The target is a winged helix DNA-binding domain-containing protein from a marine sediment metagenome.

Target sequence: MIEKGNILRKIGFYRTLGILPSDGKSIKLNEFYAKLIKTDNYNTFLRVKIELLKKKIIEIDYNQKRNRHIRLTGNGVVLKFRLKELINQIEKGDEK

Starting minibinder: NVVARATFQDGDDEVVVTVSPRRGRRPSRKRDSGAEVEIVTYTATVRRGDLVGSMNAIVLARGQEEEDLVDESDFDPDEFIDFAYVNFKASQ

Every structure and binding outcome here comes from computation, not from experimental measurement.

## Mutant 1

The template, meaning the best design so far, is initially the starting binder. What do F8Y and E79Q do to it?

Computed binding goes down. Strand position 8 rests against the target's Arg66 with either ring. In the binder's helix, Glu79 forms salt bridges with target Lys49 and Arg68, whereas neutral glutamine hydrogen-bonds to Lys49 and keeps the bond to target Tyr62. Binder Asp76 also loses its bridge to Arg68. This basic patch probably prefers an acid.

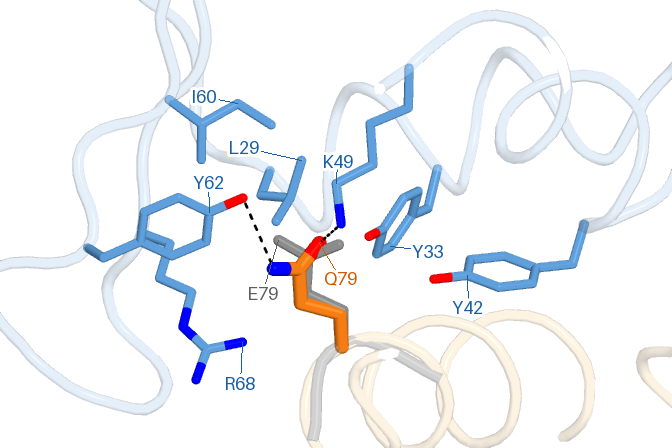
E79Q near target Lys49, Tyr62 and Arg68, with the old side chain gray, the new one orange and target residues blue. The close-ups each come from a single predicted structure, whose polar contacts are dashed; the text goes by what most predictions agree on, which may be fewer bonds.

## Mutant 2

How does the template respond to F8E with F75H?

Computed binding drops. Glu8 adds a salt bridge to the target's Arg66, but binder Asp78 loses its own, so the acids may be competing. Loop residue Phe75 only grazes target Tyr42 and Leu46, while histidine settles against Tyr42. Neither edit is kept.

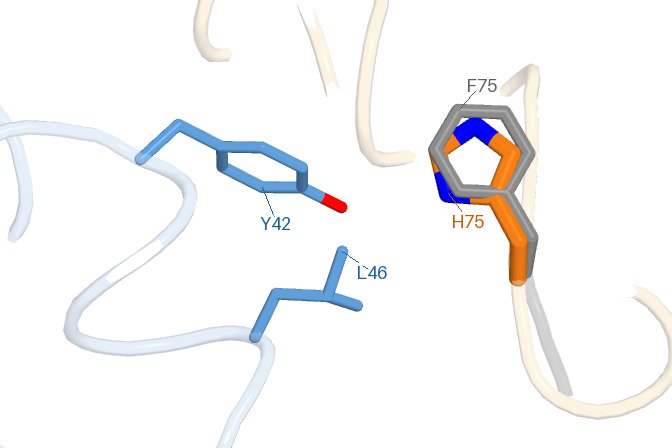
F75H beside target Tyr42 and Leu46.

## Mutant 3

What happens with D74L in the loop and D78E in the helix?

Computed binding holds about level, and the template stays. Leu74 lies against the target's Ile50, as aspartate does. The longer Glu78 keeps the salt bridge to target Arg66 and adds one to Lys65, but gives up a backbone hydrogen bond to Arg66. Gains and losses may cancel.

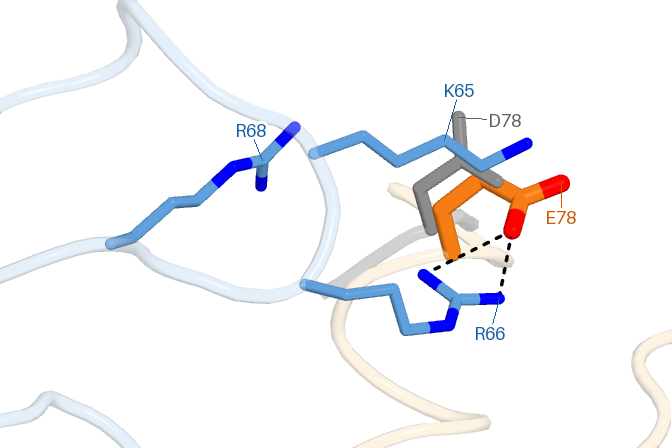
D78E with target Lys65, Arg66 and Arg68.

## Mutant 4

How do the larger side chains of F75W and V86L fare?

Computed binding goes down sharply. Trp75 makes firmer contact with the target's Leu46. In the helix, however, Val86 nestles against target Asn30, Tyr33 and Ala34, and leucine retains only Asn30. Binder Phe8 also leaves target Arg66, and binder Glu67 loses its salt bridge to target Lys4. The added bulk may shift the binder.

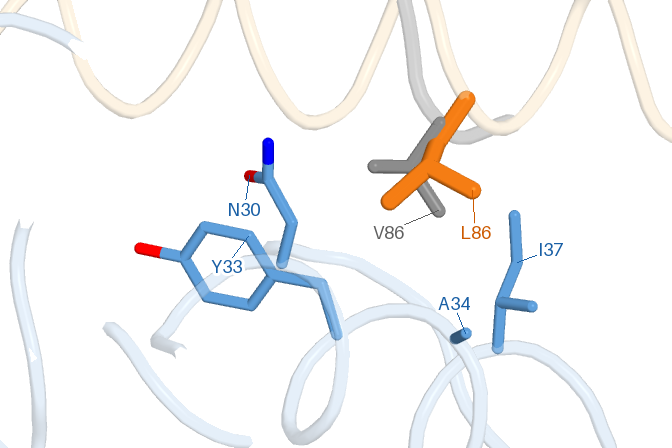
V86L beside target Asn30, Tyr33, Ala34 and Ile37.

## Mutant 5

What follows from D82H and V86I, both in the helix?

There is a steep fall in computed binding. His82 still touches the target's Arg66 but lacks aspartate's salt bridge, and binder Asp78 loses its bonds to that arginine too. Ile86 keeps target Asn30 and Ala34 but misses Tyr33. Lost charge pairing and poorer fit could both contribute.

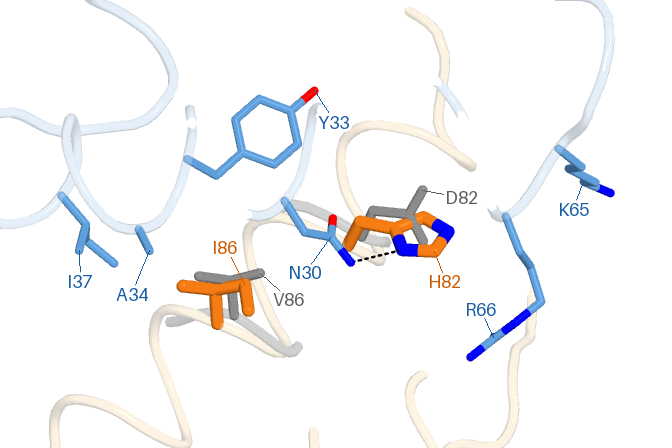
V86I and D82H with target Asn30, Tyr33, Ala34 and Arg66.

## Mutant 6

Which way do A57L and D78Q move the prediction?

Computed binding goes down. On a binder strand, Leu57 keeps alanine's contact with the target's Tyr42 and also reaches Asn43. Gln78 hardly meets target Arg66, giving up aspartate's salt bridge, backbone hydrogen bond and packing against Lys65. Since glutamate preserves the bridge in mutant 3, the missing charge is a plausible cause.

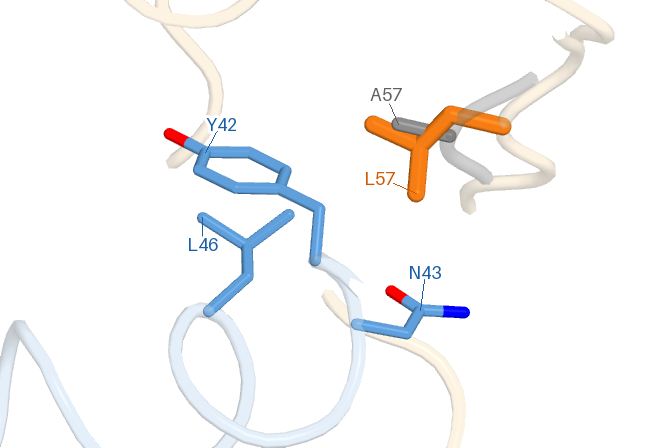
A57L next to target Tyr42, Asn43 and Leu46.

## Mutant 7

What is the effect of F8L together with E79D?

Computed binding goes up, and this mutant becomes the template. Leu8 largely withdraws from the target's Arg66. Asp79 keeps the salt bridges to target Lys49 and Arg68, trades the Tyr62 hydrogen bond for bonds to Tyr33 and Tyr42, and packs against Tyr33. The shorter acid seems to place its carboxylate within reach of both charges and hydroxyls, though Leu8's share is unknown.

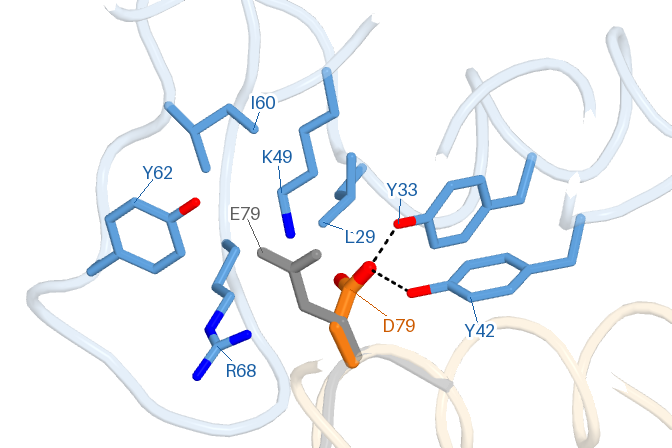
E79D among target Tyr33, Tyr42, Lys49, Tyr62 and Arg68.

## Mutant 8

How does the template take N56D and V86A?

Computed binding declines. Strand position 56 has no stable target contact before or after. Ala86 keeps the target's Tyr33 but loses Asn30 and Ala34, while binder Asn87 picks up target Ile37. Leucine, isoleucine and alanine each cover only part of valine's footprint, suggesting a site selective for shape.

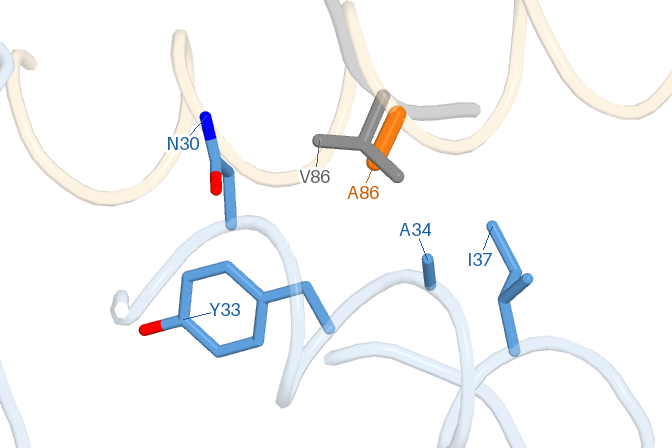
V86A facing target Asn30, Tyr33, Ala34 and Ile37.

## Mutant 9

What comes of the helix edits D79W and F83I?

Computed binding plunges, and the mutant's position on the target is too uncertain to assign contacts. The edits remove Asp79's polar network and the ring of Phe83, which in the template lies against the target's Tyr33, Ile37, Asn41 and Tyr42. Either loss might unseat the helix.

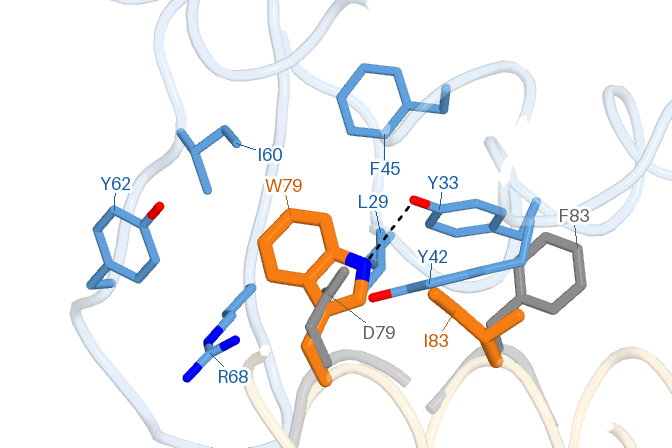
D79W and F83I near target Tyr33, Tyr42, Tyr62 and Arg68.

## Mutant 10

How does the binder do with K30E and D79A?

Computed binding goes down by a wide margin. Loop residue Lys30 has no lasting target contact, and glutamate only brushes the target's Lys4. Ala79 scarcely reaches target Tyr33, Tyr42, Lys49 or Arg68. A methyl group offers neither salt bridges nor hydrogen bonds, which likely explains much of the loss.

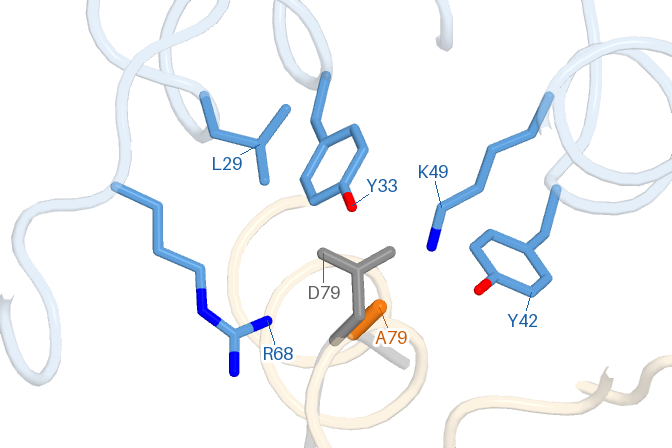
D79A with target Tyr33, Tyr42, Lys49 and Arg68.

## Mutant 11

What do A57V in the strand and V70M in the loop bring?

Computed binding rises, so both edits enter the template. Val57 stays against the target's Tyr42. Val70 touches target Leu46, and the longer, flexible methionine spans both Leu46 and Ile50, plausibly covering more hydrophobic surface.

The effects spread. Binder Asp68 gains a salt bridge to target Lys10, and binder Phe80 a backbone hydrogen bond to Tyr42, while binder Ile58 loses its backbone bond to target Asn43. Neither edit can be credited alone.

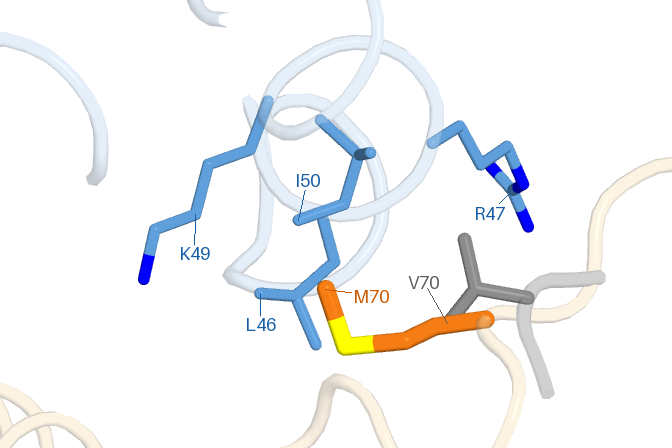
V70M beside target Leu46, Arg47, Lys49 and Ile50.

## Mutant 12

What happens when the helix receives F83Y and N87Y?

Computed binding is essentially unchanged, and the edits are set aside. Tyr83 preserves phenylalanine's packing with the target's Tyr33, Ile37 and Tyr42 and adds a hydrogen bond to the Tyr42 backbone. Position 87 only skims Ile37 either way, and binder Leu8 slips off target Arg66. The new bond yields no net gain in this pairing.

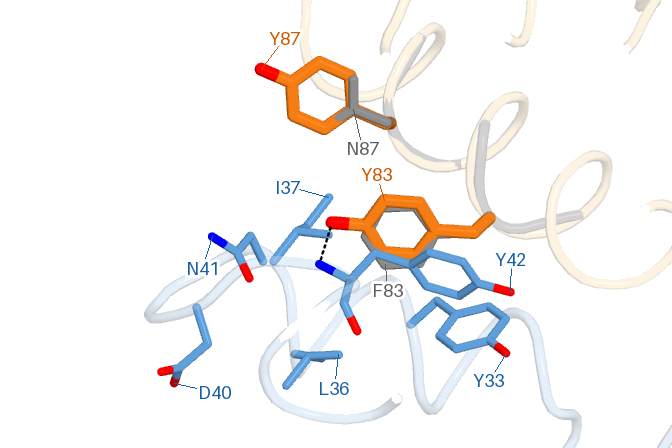
F83Y and N87Y near target Tyr33, Ile37 and Tyr42.

## Mutant 13

Where do D76V and D78N leave the prediction?

Computed binding goes down heavily. Val76 gives up the loop's salt bridge to the target's Arg68. Asn78 loses the bridges to target Lys65 and Arg66, along with the backbone hydrogen bond. Binder Asp68 and Asp79 also lose bonds, to target Lys10 and Tyr33 respectively. As with Gln78, an amide seems a poor substitute for an acid here.

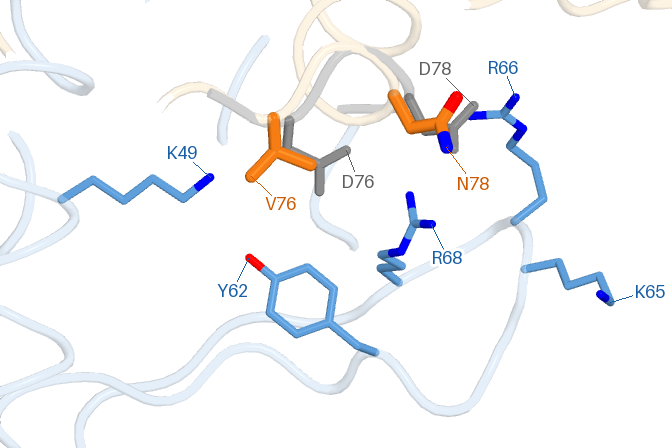
D78N and D76V with target Lys49, Lys65, Arg66 and Arg68.

## Mutant 14

What about the neighboring edits D79N and F80I?

Computed binding falls steeply, with no reliable placement of the binder. Asparagine has aspartate's size but lacks the charge that pairs with the target's Lys49. Isoleucine removes the Phe80 ring that rests against target Tyr42. Charge, aromatic packing or both may be needed.

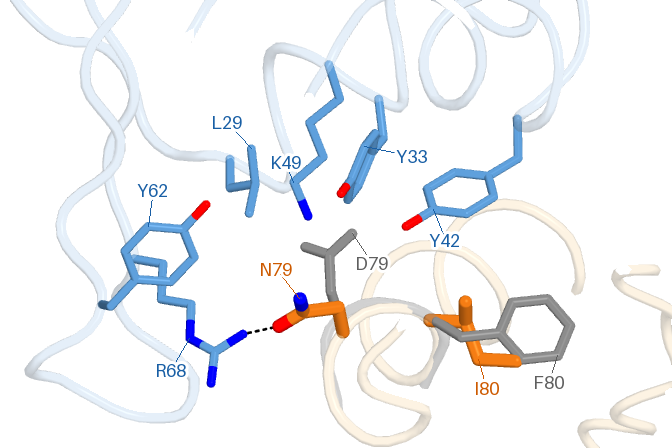
D79N and F80I near target Tyr33, Tyr42, Lys49 and Arg68.

## Mutant 15

How do D68W and D79V affect the template?

Again computed binding drops a long way, and the binding arrangement is uncertain. In the template's loop, Asp68 pairs with the target's Lys10 and contacts Arg47, while Asp79 bonds to target Tyr33, Tyr42 and Lys49. Hydrophobic replacements would probably leave these polar groups without partners.

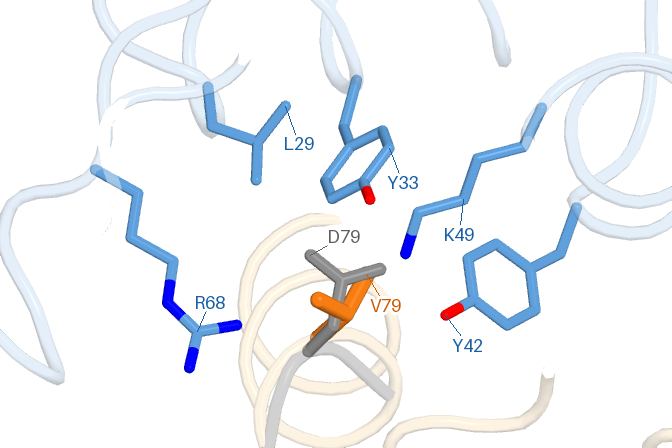
D79V, laid onto the template's pose, with target Tyr33, Tyr42, Lys49 and Arg68.

## Mutant 16

What results from G53A combined with F83Y?

Computed binding goes up, making this the new template. Tyr83 again keeps its packing and hydrogen-bonds to the backbone of the target's Tyr42, and binder Leu8 again leaves target Arg66. Strand position 53 has no steady target contact as glycine or alanine.

The contacts do not explain the difference from mutant 12. Alanine may steady the strand, or Tyr87 may have offset a benefit of Tyr83.

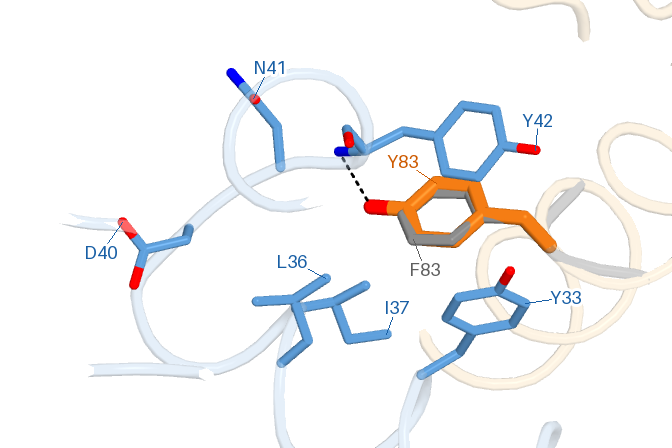
F83Y among target Tyr33, Ile37, Asn41 and Tyr42.

## Mutant 17

What do F75L and D79E do?

Computed binding goes down markedly. Phe75 by now packs against the target's Leu46, which leucine hardly reaches. Glu79 keeps the salt bridges to target Lys49 and Arg68 but turns from Tyr33 and Tyr42 toward Leu29 and Tyr62. Binder Asp68 also loses target Lys10. Together with mutant 7, this suggests that length matters at position 79, though Leu75 may share the blame.

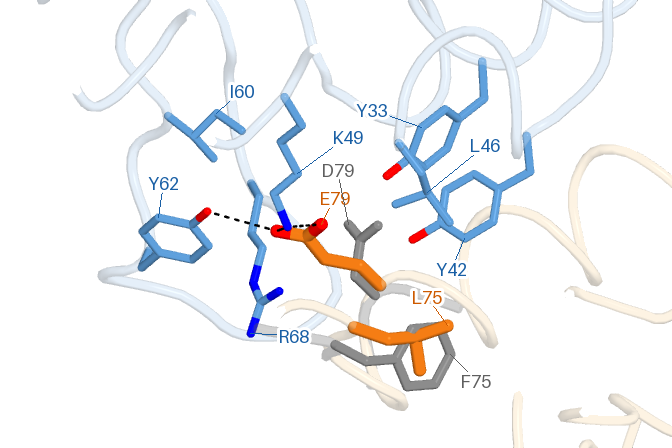
D79E and F75L with target Tyr33, Tyr42, Leu46, Lys49, Tyr62 and Arg68.

## What the target favors

The best design is mutant 16, carrying F8L, G53A, A57V, V70M, E79D and F83Y. Its computed binding is far above the starting binder's, and its interface is predicted with confidence.

Final sequence: NVVARATLQDGDDEVVVTVSPRRGRRPSRKRDSGAEVEIVTYTATVRRGDLVASMNVIVLARGQEEEDLMDESDFDPDDFIDYAYVNFKASQ

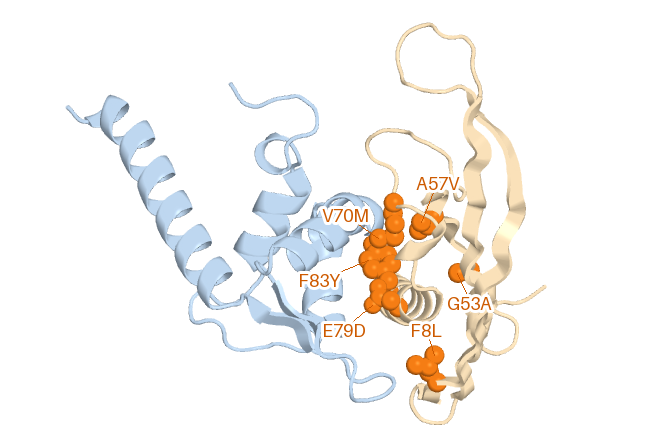
The final complex, with the target pale blue, the binder pale orange and side chains that differ from the start as orange spheres.

The predictions favor acids facing the target's basic residues. Binder Asp79 is central, pairing with target Lys49 and Arg68 while hydrogen-bonding to Tyr33 and Tyr42. Around it, binder Asp76 meets target Arg68, Asp78 and Asp82 meet Arg66, Glu67 meets Lys4, and Asp68 meets Lys10. Glutamate appears tolerable at position 78.

They also favor closely fitted packing: binder Val57 and Phe80 against target Tyr42, Met70 across Leu46 and Ile50, and Phe75 against Leu46. Binder position 83 suits an aromatic ring, tyrosine in the best design, against target Tyr33, Ile37 and Tyr42. Position 86 suits valine against target Asn30, Tyr33 and Ala34.

Because the edits come in pairs, individual effects remain inferences. Still, the predictions argue against neutralizing the acids at binder positions 68, 76, 78, 79 and 82, lengthening Asp79, resizing Val86, or replacing the rings at 75, 80 and 83 with aliphatic side chains.